Side-chain changes in a minibinder against a Rhodobacterales chemotaxis protein

The target was a chemotaxis protein from Rhodobacterales, or possibly one domain of it, with the sequence: MTPTFQSRRTSLVPIAAALQAATVEYAESRLAFEKVSQELQAARLCQAPERVELADQSDAAVEAMEVSQERVANLMAGLQAMGGLSDFYAFVSAHNRDAT

The starting design was a minibinder of 84 residues: MSKKEEALLKLFSENPELWKIYLASILLQLEHMLENSDVSDEFAELVELKDRIKTAEDFENFMKVLKEYIKIAEEVGKEKKAAA

Predicted structure:
């Protein structure tokens, strides 16, 4: 008995949940980095004392952003290896505004 | 608009391919939770709104509708588990 298309979509639910969470984390880490980068730039222009702490925070934000980006990429690669990436795109296409 | 929604909007404006993947991940989970339910009108509204996002206000409205739909899907999912 061959697995149904619906059965394959059910097996994708756990990786879909992980990918959703990782995407949110990546988006938040990018915004956090951009904020600290702007603050650091301003502090450096004014030679403000907090520029040392902000530089450390910027380094930490870059690392966090890189970790979250790698997690998204690994989940996408895992989805592709499972043959699920085309199922994801087909699912979006089936739920796009229909021809009616 | 929340900080989370602001971050997502910026990410998706710079990375449209991630938007498609994020949307697929949410819709697949929601359709699975709502399989054979009678809340299809709310699901159709969500699907239609995703294609009309042109401004930050449109995105914020989409996220409000999505949150309500997720709440409904969780309630339906609890009922299905209890019945099984």
């Amino acid at each position: 008995m061959t697995p149904t298309f619906q059965s394959r979509r059910t097996s994708l639910v756990p990786i879909a949940a992980a990918l959703q969470a990782a995407t949110v984390e990546y988006a938040e880490s990018r915004l956090a980095f951009e904020k600290v980068s702007q603050e650091l730039q301003a502090a450096r222009l004014c030679q403000a004392p907090e520029r040392v702490e902000l530089a450390d925070q910027s380094d930490a934000a870059v690392e966090a952003m890189e970790v979250s980006q790698e997690r998204v990429a690994n989940l996408m690669a895992g989805l592709q290896a499972m043959g699920g990436l085309s199922d994801f795109y087909a699912f979006v296409s089936a739920h796009n505004r229909d021809a009616t | 608009m929340s900080k989370k929604e602001e971050a997502l909007l910026k990410l998706f404006s710079e990375n449209p391919e991630l938007w498609k993947i994020y949307l697929a991940s949410i819709l697949l989970q929601l359709e699975h939770m709502l399989e054979n339910s009678d809340v299809s009108d709310e699901f159709a509204e969500l699907v239609e709104l995703k294609d009309r996002i042109k401004t930050a206000e449109d995105f914020e409205n989409f996220m409000k509708v999505l949150k309500e739909y997720i709440k409904i899907a969780e309630e339906v999912g609890k009922e299905k588990k209890a019945a099984a």

None of these binders was made or assayed, and all structures and effects on binding are computed predictions.

The first design combined H32D and V47I and was predicted to weaken binding, so the starting sequence remained the incumbent, or best design so far. H32, on the binder's second helix, had rested against target V13, and V47, on the third, against target H95. The new binder could not be placed reliably, which left the part played by each change unknown.

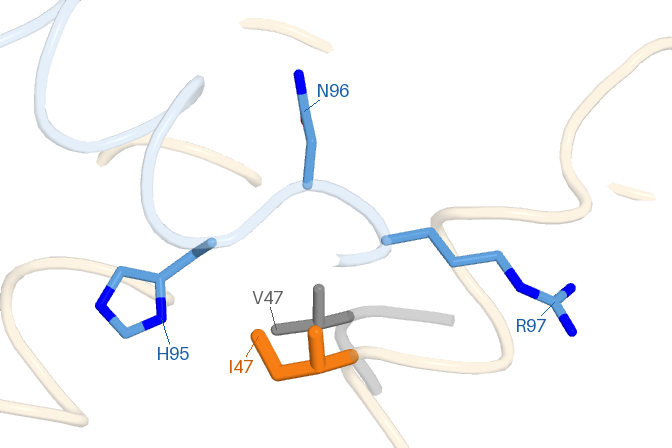
V47I overlaid on the earlier pose near target H95, N96 and R97, with the old side chain in gray, the new in orange and target residues in blue. These views use one predicted model apiece and draw its polar contacts as dashes; some don't hold up in repeat predictions, and the text doesn't count them.

With E48H, the modelled interaction was essentially unchanged. The glutamate, on the third helix, had no lasting partner, whereas the histidine lay against target A99. This added contact apparently contributed little, and E48 was retained.

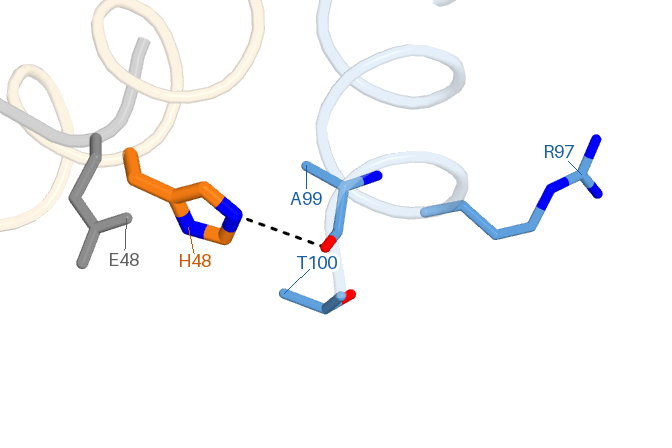
E48H beside target R97, A99 and T100.

K3Y, K4M and E48Q together were predicted to impair binding and were dropped. On the first helix, K3 had sat near the like charge of target K35, and K4 had leaned on target V24; E48 had no regular contact. Removing a possible repulsion was therefore not enough, although the uncertain placement of this design hid the reason.

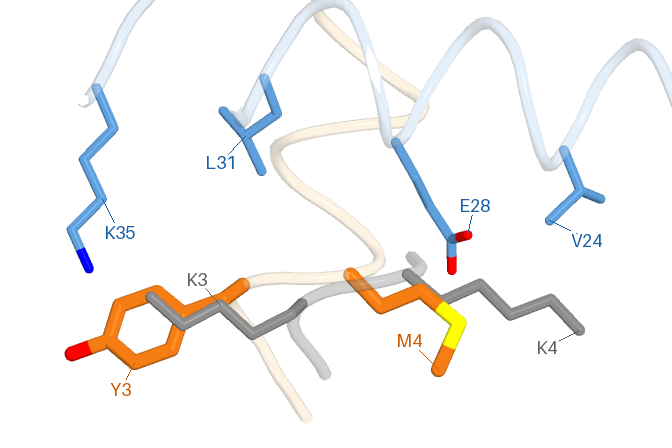
K4M and K3Y overlaid on the earlier pose, with target V24, E28, L31 and K35.

The next design carried L9F and I26V, and the modelled interaction got stronger. Position 9, on the first helix, made no consistent target contact as either residue. On the second helix, valine lay against target Q20 just as the longer isoleucine had. These contacts did not explain the gain or single out either change, and both entered the incumbent.

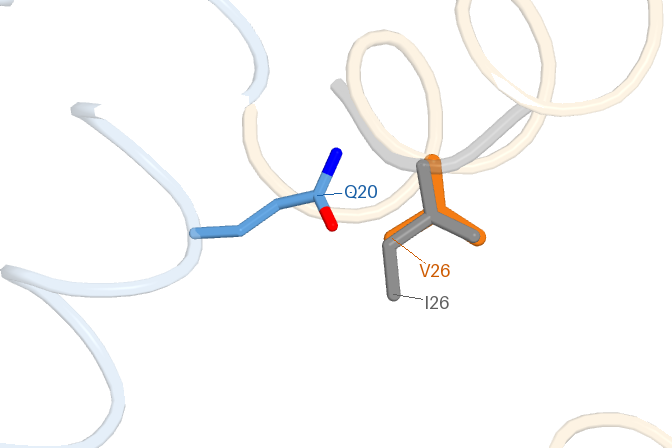
I26V next to target Q20.

A24F with S25M was predicted to weaken binding greatly. In the middle of the second helix, A24 had fitted against target F88, while S25 touched target A16 and F88 and formed a backbone hydrogen bond with target Q20. Such closely apposed helices probably left little room for larger side chains. The design had no dependable bound arrangement and was discarded.

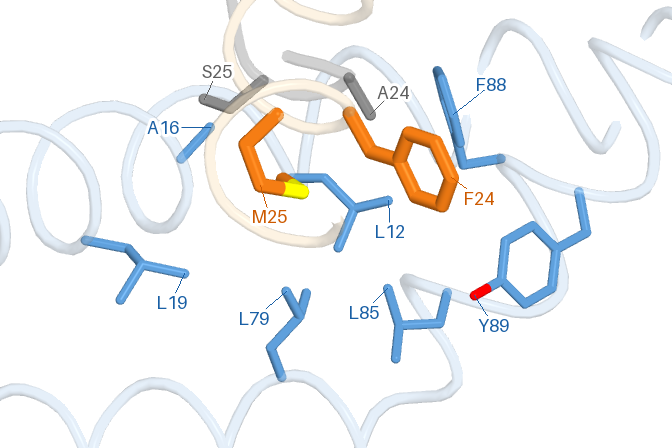
S25M and A24F among target residues including A16, L19, F88 and Y89.

When L8I, L11F and E31A were introduced, the modelled interaction became much weaker. The first-helix leucines had covered a continuous patch, L8 meeting target V24 and A27, and L11 meeting target Y26, A27 and R30. E31, on the second helix, had formed a salt bridge with target R9 and touched target F91. Alanine cannot make that bridge, but altered packing could also have mattered, since the binding position was unresolved. The incumbent stood.

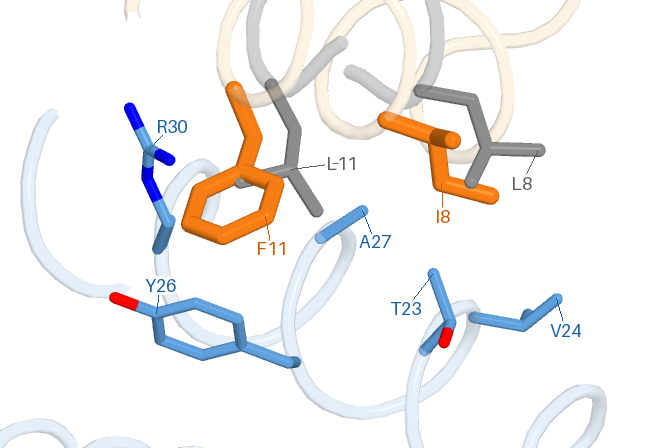
L11F and L8I overlaid on the earlier pose, with target T23, V24, Y26, A27 and R30.

The pairing of L18A and K50L was predicted to impair binding severely and was not kept. L18, early in the second helix, had reached target T23 and V72, while K50, on the third, only grazed target V92 and N96. Shortening the leucine may have left a gap, but there was no trustworthy complex in which to check this.

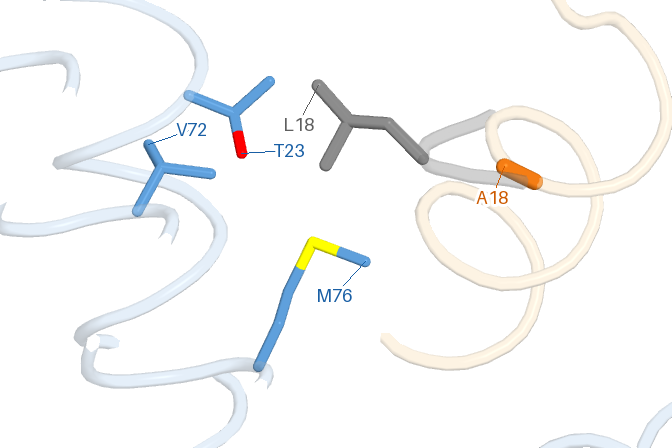
L18A overlaid on the earlier pose near target T23, V72 and M76.

L8M and E31V left the modelled interaction far weaker, and both were abandoned. A flexible methionine replaced the leucine that had met target V24 and A27, and valine removed the charge that had paired with target R9. No clear binding mode emerged to distinguish the two effects.

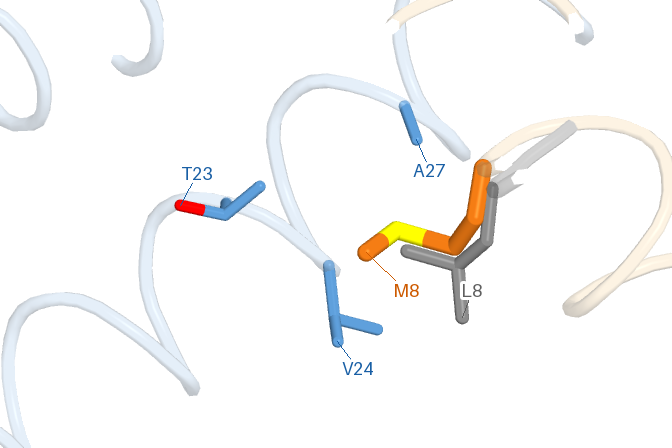
L8M with target T23, V24 and A27.

For L28E with F43Q, the prediction was a large loss of binding strength. L28, on the second helix, had nestled against target V13 and F88, and F43, on the third, against target F91 and H95. Polar groups are costly to bury on a largely hydrophobic surface, which may be why this design found no settled position. It was set aside.

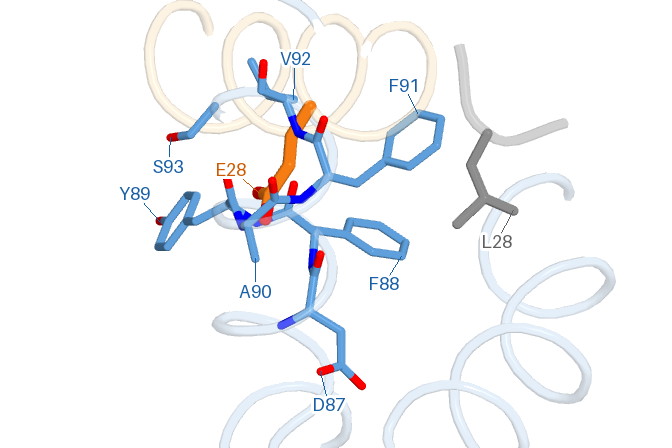
L28E overlaid on the earlier pose, with target residues including F88, F91 and V92.

A design bearing E31D and K50L was predicted to weaken binding sharply, leaving the incumbent in place. Aspartate kept the negative charge but, being shorter, may have reached target R9 and F91 less well. The complex was too uncertain to confirm this, and replacing the lysine near target V92 and N96 could equally have been responsible.

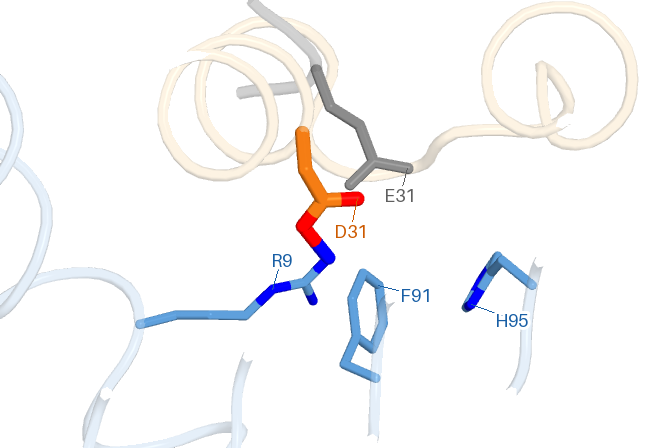
E31D with target R9, F91 and H95.

After V26T and H32F, the modelled interaction got weaker. Threonine only brushed target Q20, where valine had sat closely. Phenylalanine took over the histidine's contact with target V13, but binder L28 lost its own contact there, suggesting that the larger ring had crowded it out. Neither change was carried forward.

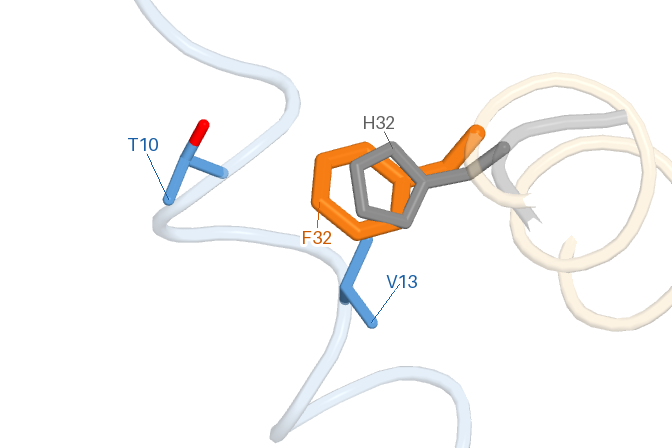
H32F beside target T10 and V13.

K3T and L28K were predicted to impair binding heavily and were rejected. Threonine removed the positive charge near target K35, while lysine put one where leucine had met target V13 and F88. The binder's position was indeterminate, but designs with either charge at position 28 had now fared poorly, consistent with a need for a nonpolar residue.

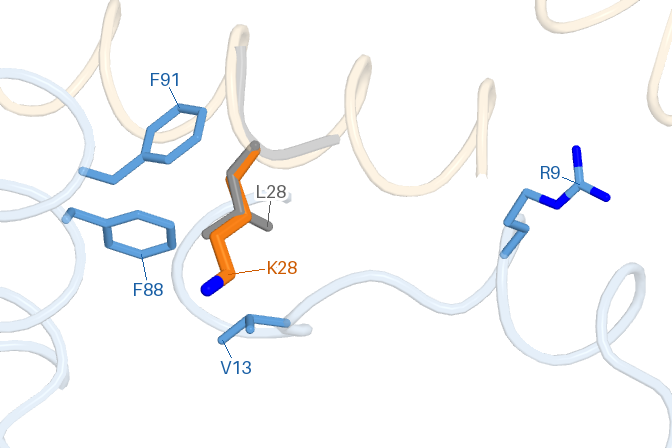
L28K among target R9, V13, F88 and F91.

The combination of K10R, E17D and K50L gave a much weaker modelled interaction and was not adopted. K10, on the first helix, had formed a salt bridge with target E34, and E17, on the second, a hydrogen bond with target Y89. Their replacements conserved charge but altered reach. With no reliable complex, and with K50L again present near target V92 and N96, the cause could not be assigned.

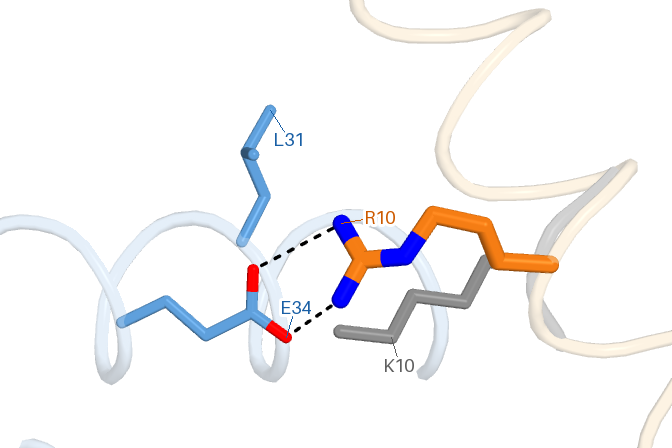
K10R near target L31 and E34.

V47I, this time alone, was predicted to strengthen binding and joined the incumbent. Valine had touched target H95 and N96; isoleucine kept both and extended to target V92. Its extra carbon probably improved hydrophobic packing enough to outweigh a lost contact between binder S25 and target F88. The first design, with a different background and H32D alongside, had given no sign of this benefit.

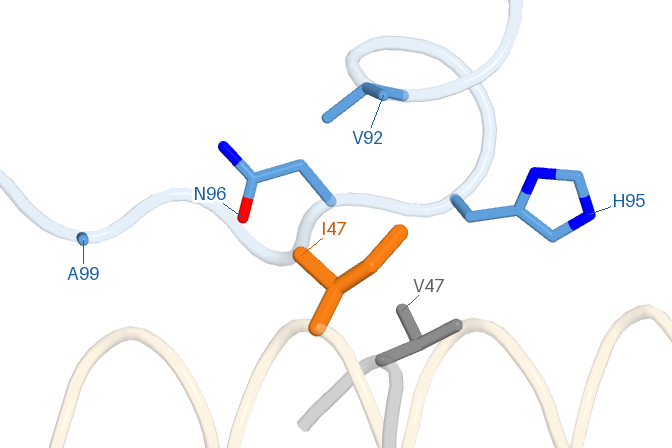
V47I with target V92, H95, N96 and A99.

With W19F and G77A, the modelled interaction grew stronger, and both changes were kept. Neither position 19, on the second helix, nor position 77, on the fourth, engaged the target consistently before or after, so the contacts offered no explanation. Alanine favors helices more than glycine does, and the smaller ring may have suited the binder's own packing, but neither possibility was isolated.

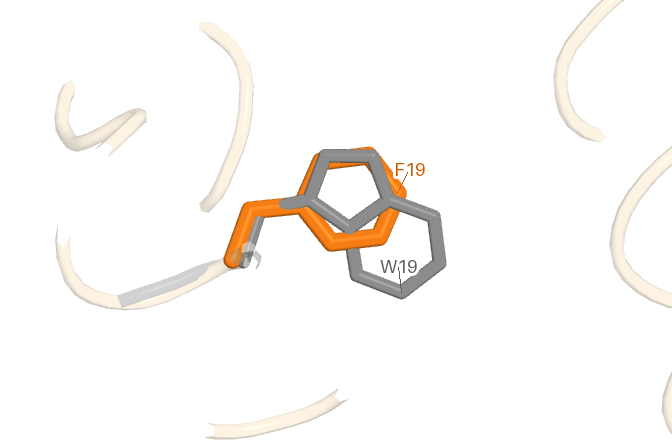
W19F, with no target residue near enough to be drawn.

H32D and E68R made no appreciable difference to predicted binding, and the incumbent was retained. Aspartate lay against target V13 as histidine had, and position 68, on the fourth helix, stayed out of the interface. Elsewhere, binder K3 came near the like charge of target K35.

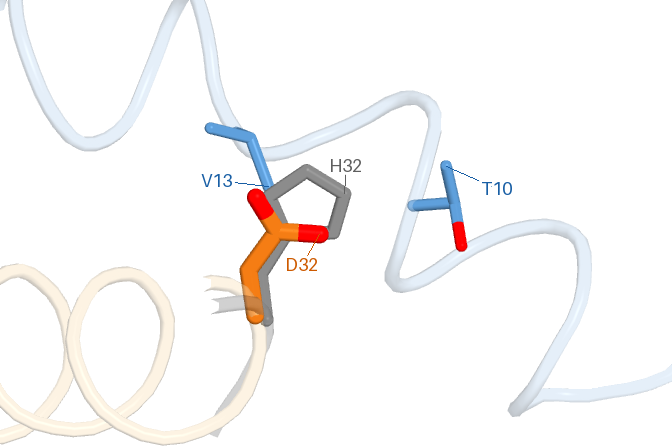
H32D beside target T10 and V13.

S13K, H32D and E68R together were predicted to improve binding, and all three passed into the incumbent. Only S13K distinguished this design from the previous one, so it made the difference in this background, although position 13, on the first helix, had no regular target partner. D32 still met target V13. Binder E6, L18 and Y22 gained contacts with target L31, Y26 and V24, respectively, while binder L8, L11 and F12 lost their packing against target A27, R30 and T23. The lysine may thus have acted indirectly, by shifting how the first two helices sat.

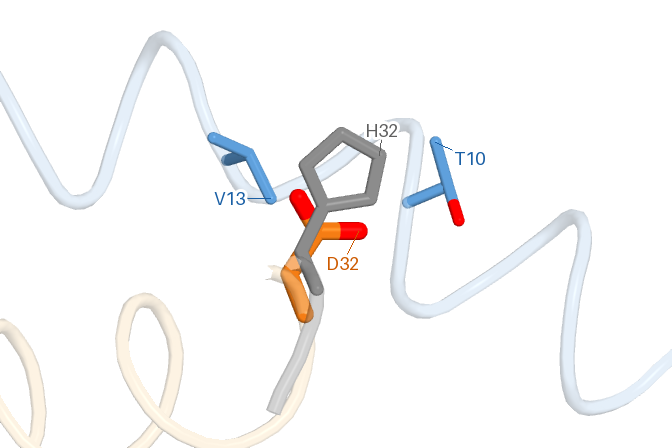
H32D in the design that also carried S13K and E68R, with target T10 and V13.

L8W with N15Q was predicted to weaken binding drastically, and neither was kept. By now L8 only skimmed target V24 and A27, and N15, in the loop after the first helix, lightly touched target Y26. Light contact need not mean spare room, and tryptophan may have been too bulky, though no convincing complex was obtained to show it.

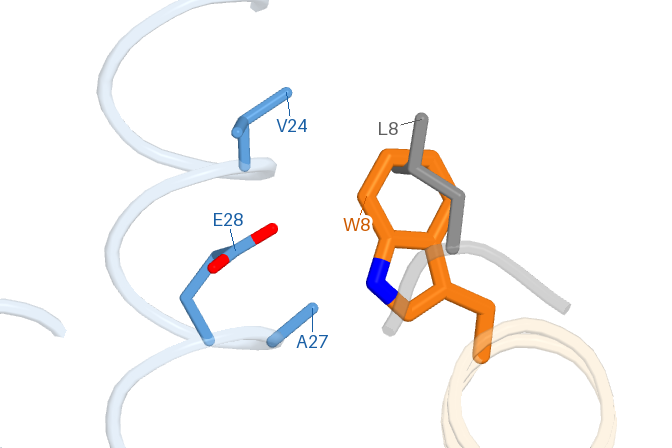
L8W near target V24, A27 and E28.

With S25G, D32E and F43Y, the modelled interaction became far weaker. Serine had sat snugly against target A16, Q20 and F88, whereas glycine scarcely reached A16 and F88. E32 stayed on target V13 and added a salt bridge to target R9, and Y43 exchanged target F91 for packing and a hydrogen bond with target H95. On the first helix, K4 and L8 gained contacts with target E28 and A27, respectively, but E6 and A7 left target L31, and A7 also left E28. The new polar bonds plausibly failed to repay the lost packing and glycine's poor helix propensity, and the design was discarded.

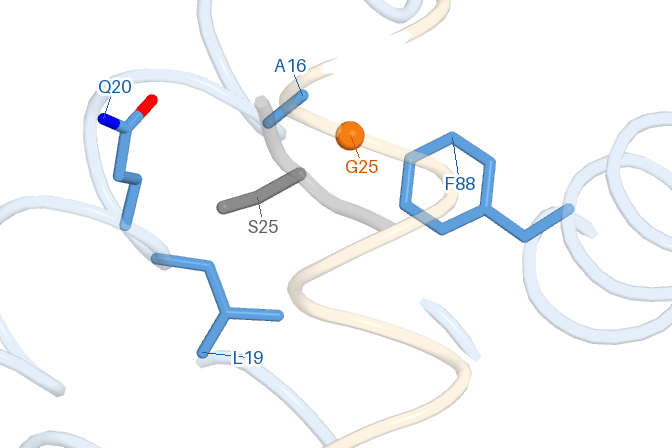
S25G with target A16, L19, Q20 and F88.

The best design overall carried L9F, S13K, W19F, I26V, H32D, V47I, E68R and G77A, and was predicted to bind far more strongly than the starting one. Its sequence was: MSKKEEALFKLFKENPELFKIYLASVLLQLEDMLENSDVSDEFAELIELKDRIKTAEDFENFMKVLKRYIKIAEEVAKEKKAAA

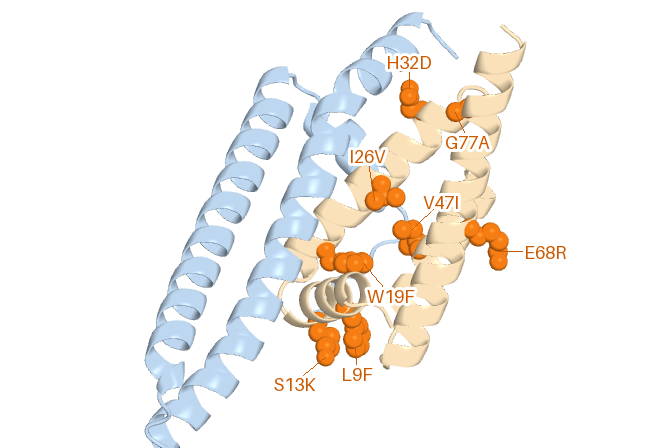
The whole final complex, with the target in pale blue, the binder in pale orange and side chains that differ from the start as orange spheres.

For this target, the predictions favored a closely fitted second helix at the center of the interface. Its hydrophobic L18, I21, L27 and L28 covered a surface that included target L12, V13, L19, V72, F88 and F91, with small A24 and S25 against target F88. Binder Y22, V26 and the hydrogen-bonding Q29 surrounded target Q20. On either side, nonpolar A7 and L11 met target A27, aromatic F43 met target F91, and isoleucine at position 47 reached target V92. Polar bonds completed the site: binder E6, K10, E14 and E31 formed salt bridges with target K35, E34, R30 and R9, respectively, and binder K50 hydrogen-bonded to target N96.

The predictions disfavored designs with charge at binder position 28, bulk at 24 and 25, glycine at 25, a shortened L18, or replacements for L8, E31, F43 or K50, although each of these was tried only alongside other changes. On the whole, they favored preserving the close hydrophobic fit and refining it, partly through residues outside the interface, over adding polar contacts at its expense.